Nanobody Recognition of a Nucleotidyltransferase Domain

Target, a nucleotidyltransferase domain-containing protein from Hyphomicrobiales: MIVTVAERKSEEAARRSAAVAAVVAELRDHARRLGGRYILHGSAARGAMRYDSDVDLVLDFPSAAEGEAWRFAEKACHRHRLPCDILPLAMTEGRFRARLEAEGVVLS

Starting nanobody, numbered sequentially rather than by an antibody scheme: QVQLQESGGGLVQSGGSLRLSCAASRNISSFRYFGWYRQAPGNQRELVASINYKGKANYVDSVKGRFTISRDIAENTVYLQMNSLNPEDTAVYYCKGLMYEGNDADYYWGKGTQVTVSS

The predicted pose of the binder on its target:
Amino acid sequence: MIVTVAERKSEEAARRSAAVAAVVAELRDHARRLGGRYILHGSAARGAMRYDSDVDLVLDFPSAAEGEAWRFAEKACHRHRLPCDILPLAMTEGRFRARLEAEGVVLS
Amino acid sequence: QVQLQESGGGLVQSGGSLRLSCAASRNISSFRYFGWYRQAPGNQRELVASINYKGKANYVDSVKGRFTISRDIAENTVYLQMNSLNPEDTAVYYCKGLMYEGNDADYYWGKGTQVTVSS
């Protein structure tokens, strides 16, 4: 039996969706420990992961903890074979910040 | 003491190109993230393009396909190549860098460089 390209893409999208749920659980727990929050945005936040979708994350942590928050998120995504795109809240401004506030899913 | 200095701004006709430079006083491989921002008169400052320590670039929709952010580690400089400029791109452009000292986040802004696009 031959698996088509479309079937492989569908299987990878499903895998990434399930992996996002696992990463989100770890990030919620870690955010509580550090006293900050991760904010999920993009296709992961919309529940619309594709076979090539990254996990898009914004970090909202005290500056003294931001580096730890970054490294934890990278390790969690790597362990679940999810590409991630991490951006600190302090690097967001303007319309991107407004969209994040309107559409982001806070992980706390 | 870390400093960022922008250069390369100026006056250009619509359809033209400019390359902005952001020179760092510290090795740019030490920065986790760089962003280019712009602020037109009467508007909030907006993120335009960013590049992370792995070299992945992101762009806002209004500049995709026209602007390219890049790094040159040997020159200790981050660039913003701006092509197909139009009057809506007129603004003061700033670079911002993020560095971690252990877990502590340090952010640095440049002073800005003016870009003016005439019709």

All structures here are computed, and every binding outcome is a prediction drawn from a modeled interface, not a measurement.

1. The first variant is Arg32His + Lys56Ala + Asn58Asp + Asn103His. In the binder, Arg32 (CDR1) rests on target Trp70, Lys56 and Asn58 (CDR2) engage target Asp85, and Asn103 (CDR3) hydrogen-bonds to the target's Glu66–Glu68 backbone and Arg71. Predicted affinity after these edits is greatly reduced. No reliable pose emerges. Removing a positive charge and adding a negative one beside Asp85 may contribute, but no edit is isolated.

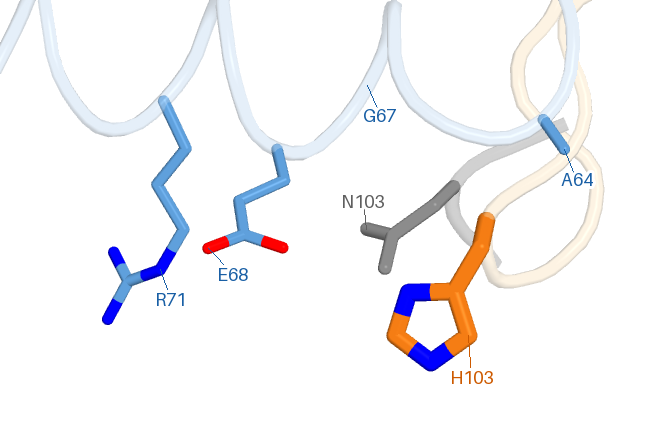
Asn103His near target Ala64, Gly67, Glu68 and Arg71, with the old side chain gray, the new one orange and target residues blue. Here and below, any dashes link polar atoms that lie close in one sampled model; only those that persist from model to model count as bonds in the text.

2. Next comes Arg32Leu + Leu98Phe + Tyr100Thr + Ala105Met. Besides Arg32, this replaces CDR3 residues that touch target Pro88 (Leu98), Glu66, Gly67 and Trp70 (Tyr100), and Ser63 and Glu66 (Ala105). The computed verdict is a large loss. The model cannot place the variant with confidence, perhaps because so much of the loop's contact surface changes shape at once.

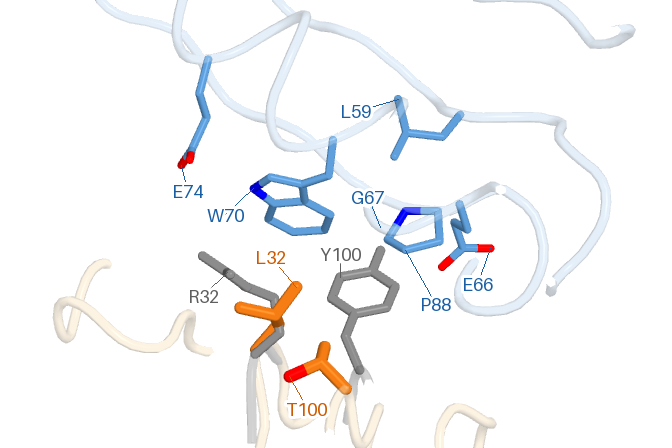
Tyr100Thr and Arg32Leu, laid onto the earlier pose, near target Glu66, Gly67, Trp70 and Glu74.

3. Arg32Met replaces the arginine that lies against target Trp70, close to the like charge of target Arg71. In this variant, predicted recognition is improved over the starting design, and it becomes the current lead. Methionine keeps the Trp70 contact, probably offering similar flexible packing without the repulsion. Elsewhere, binder Tyr33 reaches target Pro88 and binder Leu47 pairs backbones with target Glu93, although binder Arg38 approaches another positive residue, target Arg95.

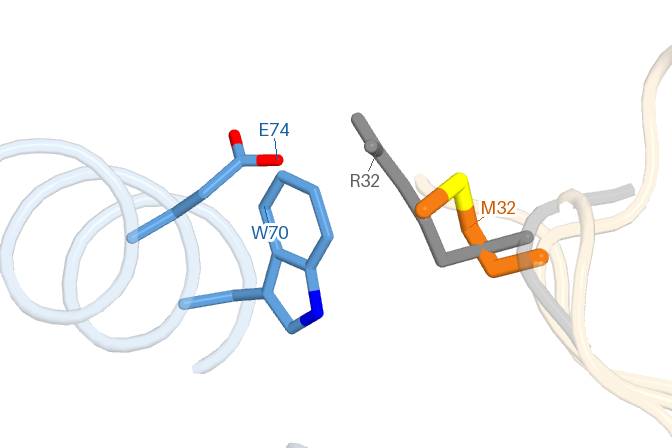
Arg32Met beside target Trp70 and Glu74.

4. Tyr107Thr shortens a CDR3 residue that hydrogen-bonds to target Glu66 and packs against Glu66, Ala90 and Met91. Built into the current lead, the edit is predicted to loosen binding severely. No dependable pose remains. Threonine has a hydroxyl, but presumably lacks the reach to deliver it to Glu66 while covering the nonpolar patch.

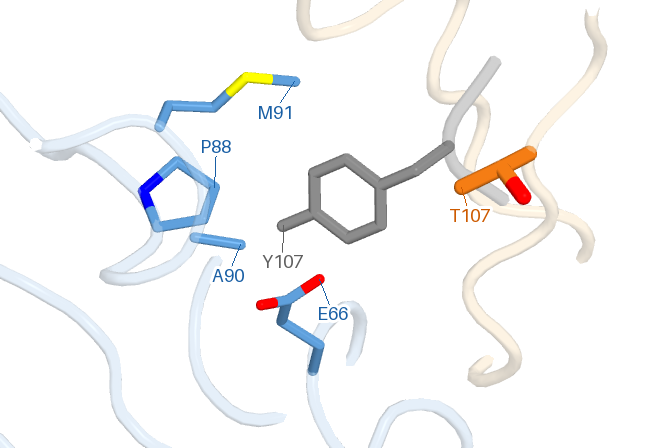
Tyr107Thr near target Glu66, Pro88, Ala90 and Met91.

5. Leu98Glu puts an acid where the binder's leucine meets target Pro88. By the calculation, it appears to compromise binding badly. The complex is no longer confidently modeled. A carboxylate is probably costly to bury here, with target Glu66 nearby.

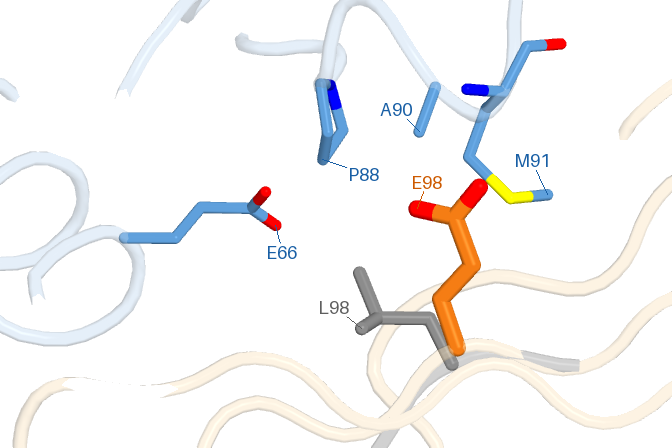
Leu98Glu, laid onto the earlier pose, near target Glu66, Pro88, Ala90 and Met91.

6. Asn103Leu alters the residue that pairs backbones with target Glu66 and Gly67, leans on Glu68 and hydrogen-bonds to Arg71. Expected affinity after the edit falls sharply. The model finds no trustworthy arrangement. Leucine is similar in size but offers no side-chain hydrogen bonds, which this polar end of the target helix seems to require.

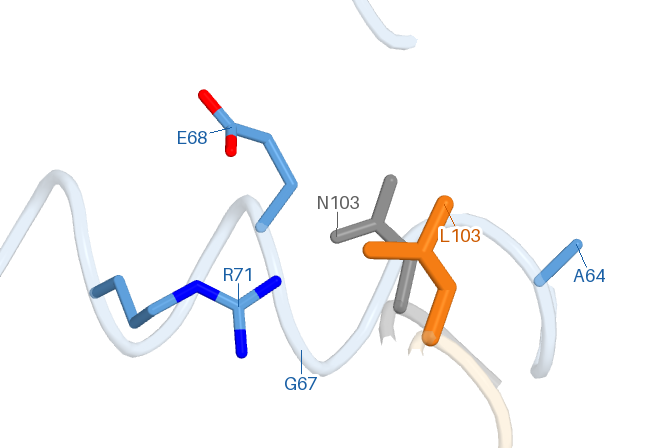
Asn103Leu near target Ala64, Gly67, Glu68 and Arg71.

7. Gly102Pro changes a CDR3 glycine whose backbone hydrogen-bonds to target Arg71. The predicted verdict is a heavy loss. The binding mode becomes uncertain. Proline restricts backbone angles and may deny the loop the turn that presents both this position and Asn103.

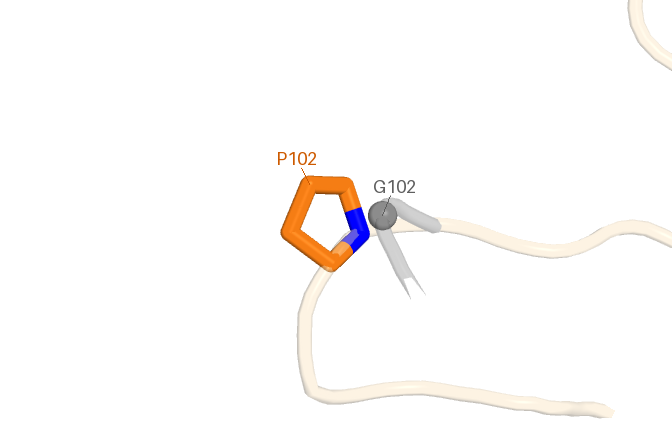
Gly102Pro, with no target residue close enough to be drawn.

8. Tyr53Thr removes a CDR2 ring that lies on target Trp70 and hydrogen-bonds to Glu74. Modeled recognition in this variant is poorer than in the current lead. Thr53 makes no lasting contact with the target, apparently being too short to reach either partner.

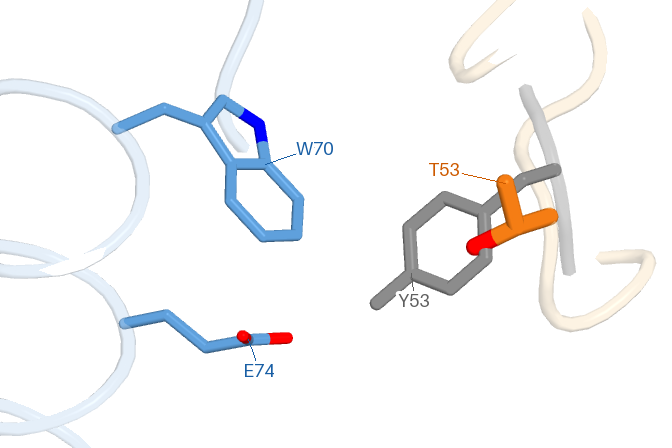
Tyr53Thr beside target Trp70 and Glu74.

9. Leu98Ser places a small polar residue at the binder's contact with target Pro88. Introduced into the current lead, it tightens predicted binding and is carried forward. Ser98 only grazes target Met91. Elsewhere, binder Leu47 meets target Phe96, Tyr53 hydrogen-bonds to target Trp70, and Asp61 forms a salt bridge with target Arg99, while Tyr33 loses a hydrogen bond to the target's Ile86 backbone. A small, neutral residue may let the binder settle differently. Glutamate's result therefore probably reflects its charge or bulk more than the missing leucine.

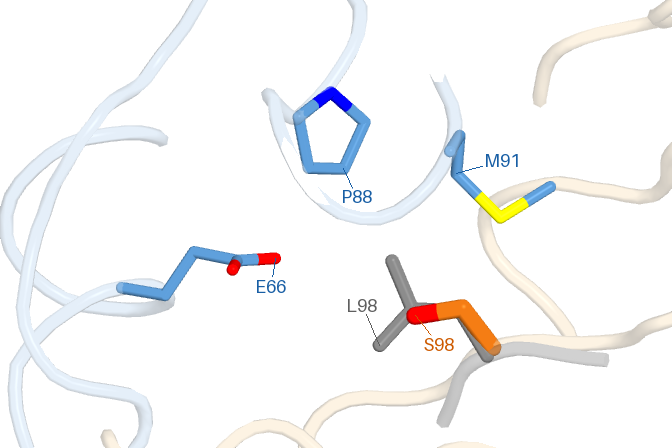
Leu98Ser near target Glu66, Pro88 and Met91.

10. This variant combines Phe34Tyr + Tyr53Ser + Tyr100Ile + Gly102Tyr. Binder Phe34 (CDR1) just brushes target Met91, while the other positions engage target Glu66, Gly67, Trp70, Arg71 and Glu74. In the model, the combination appears to weaken binding drastically. No credible pose results. Shortening Tyr53 and replacing Gly102 echo earlier losses, but their shares cannot be separated.

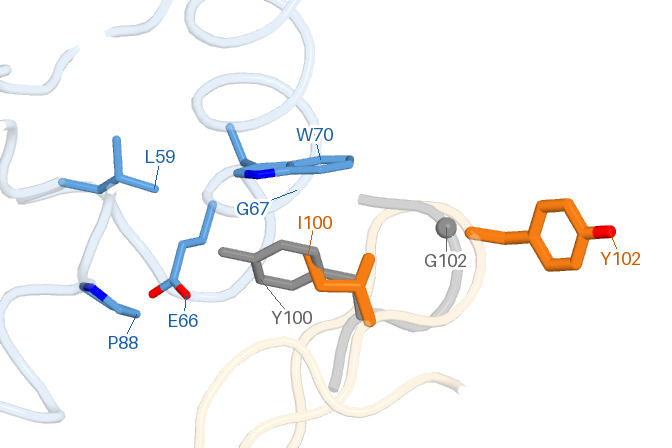
Tyr100Ile and Gly102Tyr, laid onto the earlier pose, near target Glu66, Gly67 and Trp70.

11. The edits here are Tyr33Met + Gly55Asp + Met99Ile + Asp106Asn. Binder Tyr33 (CDR1) covers target Leu87, Pro88 and Met91, whereas Gly55 (CDR2), Met99 and Asp106 (CDR3) have no persistent target contact. Predicted affinity after these edits is improved, and all four enter the current lead. Met33 touches target Trp70, Leu87 and Met91, and the other three remain out of contact. Binder Lys56 and Tyr107 gain packing on target Asp85 and Glu66, respectively, while Tyr53 loses its hydrogen bond to Trp70. Flexible methionine may suit this nonpolar surface, but the credit belongs to the set.

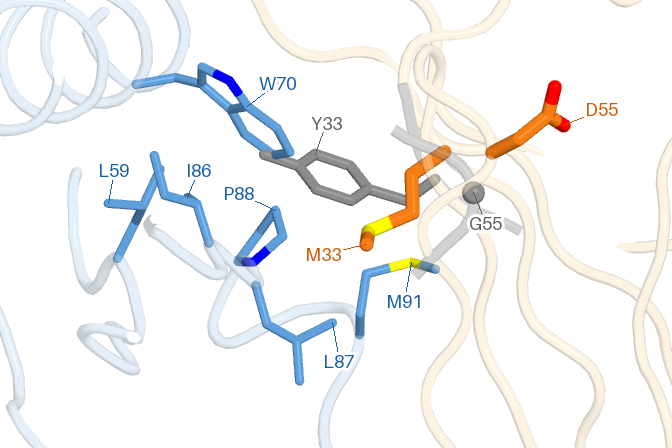
Tyr33Met and Gly55Asp, with target Trp70, Leu87, Pro88 and Met91.

12. Tyr107Trp enlarges the ring that sits on target Ala90 and Met91 and hydrogen-bonds to Glu66. The computed verdict is a major loss. Trp107 retains Ala90 and Met91 and adds Pro88, which binder Met33 also reaches, but it no longer engages Glu66. Together with the threonine result, this suggests that the position needs a ring with a correctly placed hydroxyl, for which extra packing is no substitute.

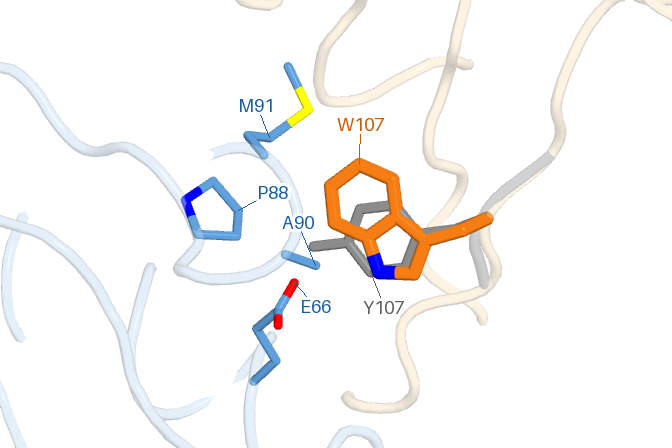
Tyr107Trp near target Glu66, Pro88, Ala90 and Met91.

13. Tyr100Arg exchanges the ring that hydrogen-bonds to target Glu66 and rests on Gly67 and Trp70. This variant is predicted to recognize the target less well than the current lead. Arg100 contacts Gly67 and hydrogen-bonds to its backbone, but gives up Glu66 and Trp70 and lies near target Arg71. Binder Met33 and Tyr53 also leave Trp70. Lost packing and charge repulsion probably outweigh the new contacts of binder Glu46 with target Gly94 and Arg95.

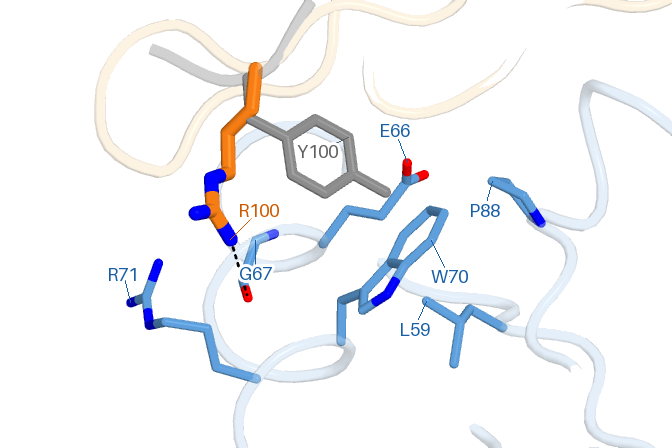
Tyr100Arg near target Glu66, Gly67, Trp70 and Arg71.

14. Next is Phe34Glu + Lys56Pro + Tyr100Phe + Asp104Asn. Binder Phe34 skims target Met91, Lys56 forms salt bridges with target Asp54 and Asp85, Tyr100 bonds to target Glu66, and Asp104 touches target Ala64. Added to the current lead, these edits are expected to loosen binding greatly. The pose is unresolved. Loss of the lysine's charge, loss of the tyrosine's hydroxyl and disturbance of the fold are all plausible causes.

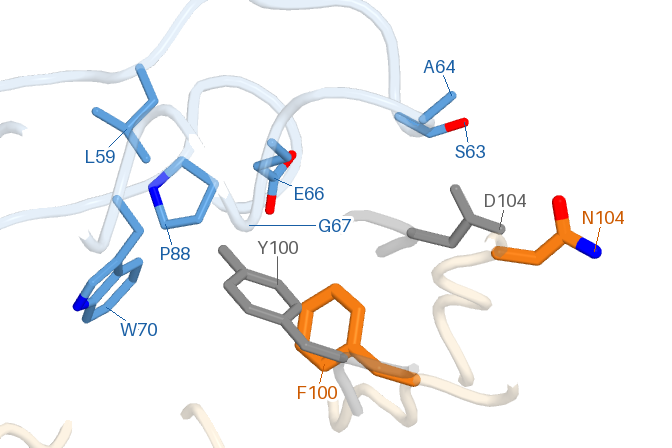
Tyr100Phe and Asp104Asn, laid onto the earlier pose, near target Ser63, Ala64, Glu66 and Trp70.

15. Tyr53Asp + Asn103Arg + Ala105Ile + Tyr107Trp replaces binder residues that meet target Trp70 and Glu74 (Tyr53), Glu66–Glu68 and Arg71 (Asn103), Ser63 and Glu66 (Ala105), and Glu66, Ala90 and Met91 (Tyr107). By prediction, the set appears to compromise binding severely. No convincing complex forms in the model. Tyr107Trp is already costly alone, and the variant also risks like-charge clashes with target Glu74 and Arg71.

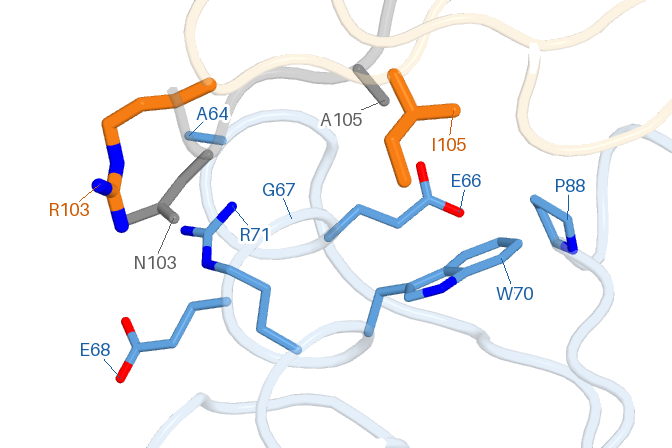
Asn103Arg and Ala105Ile near target Ala64, Glu66, Glu68 and Arg71.

16. In Met32Tyr + Met33Tyr + Asp104Glu + Tyr107Ser, both methionines on target Trp70 change, along with the residue touching target Ala64 and the tyrosine bonded to target Glu66. Computed affinity after these edits is much reduced. The binder's placement is uncertain. Since Tyr33 served in earlier leads and Tyr107Thr was damaging alone, Ser107 is a reasonable suspect, though not an isolated one.

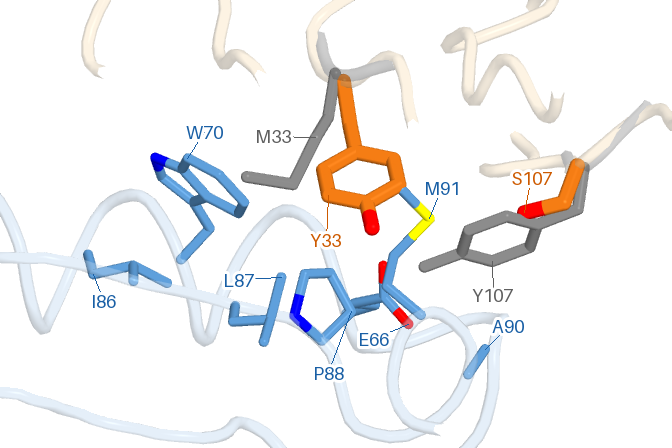
Met33Tyr and Tyr107Ser, laid onto the earlier pose, near target Glu66, Trp70, Leu87 and Met91.

17. Tyr100His substitutes a smaller ring at the binder's contact with target Glu66, Gly67 and Trp70. The predicted verdict is roughly neutral, and the current lead stays. His100 keeps all these partners, including the hydrogen bond to Glu66, although binder Met33 loses its packing on Trp70 and Tyr107 its packing on Glu66. Histidine seems to supply what arginine does not: a compact aromatic face with a well-placed donor.

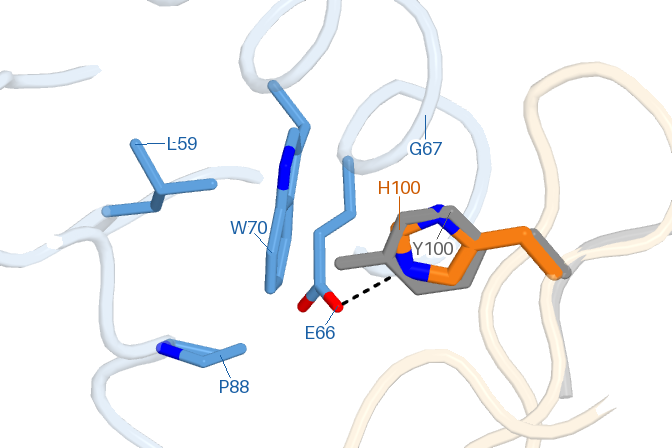
Tyr100His near target Glu66, Gly67 and Trp70.

18. Tyr107Thr is now tested in the current lead, where the tyrosine still links target Glu66 with Ala90 and Met91. Predicted recognition in this variant is far poorer. Again there is no reliable pose, suggesting that the intervening edits have not relieved the dependence on this tyrosine.

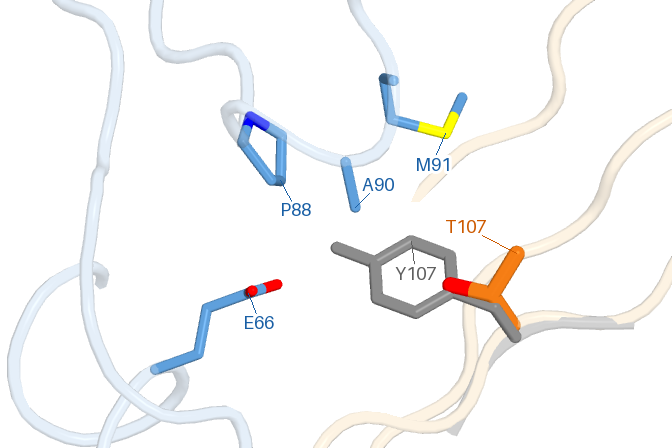
Tyr107Thr, laid onto the earlier pose, near target Glu66, Pro88, Ala90 and Met91.

The best design overall is variant 11, which carries Arg32Met + Tyr33Met + Gly55Asp + Leu98Ser + Met99Ile + Asp106Asn. Its interface is confidently modeled, and it is predicted to bind far better than the starting design.

Final sequence: QVQLQESGGGLVQSGGSLRLSCAASRNISSFMMFGWYRQAPGNQRELVASINYKDKANYVDSVKGRFTISRDIAENTVYLQMNSLNPEDTAVYYCKGSIYEGNDANYYWGKGTQVTVSS

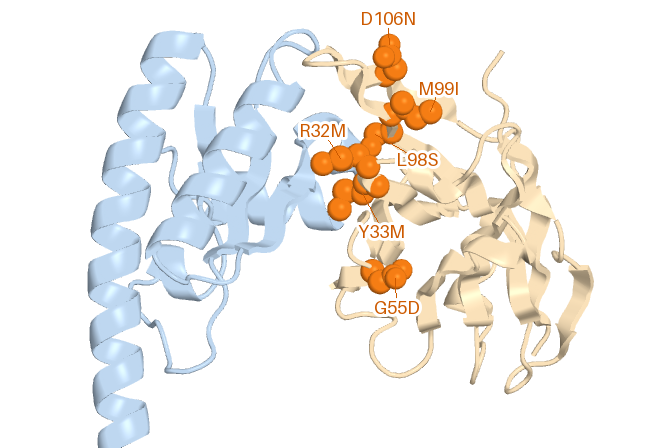
The final complex, with the target pale blue, the binder pale orange and side chains that differ from the start as orange spheres.

The predictions favor a binder whose CDR3 surrounds target Glu66. Position 107 calls for tyrosine, which bonds to that acid while covering target Ala90 and Met91. Position 100 takes a hydrogen-bonding ring, either tyrosine or histidine. Gly102 and Asn103 are best kept facing the target's Glu66–Arg71 stretch, and small, neutral serine is preferred at 98.

Around target Trp70, the models favor uncharged methionine at 32 and tyrosine at 53, which also reaches target Glu74. Methionine fits at 33, though it was introduced only alongside other edits. The final model also pairs binder Lys54 with target Glu74, Lys56 with Asp54 and Asp85, and the framework residues Arg45, Glu46 and Asp61 with target Glu93, Arg95 and Arg99, respectively; none of these pairs was tested alone.

The predictions argue against positive charge near target Arg71, an acid at binder position 98, proline at 102, leucine at 103, a short side chain at 53, and either a smaller or a larger replacement for Tyr107.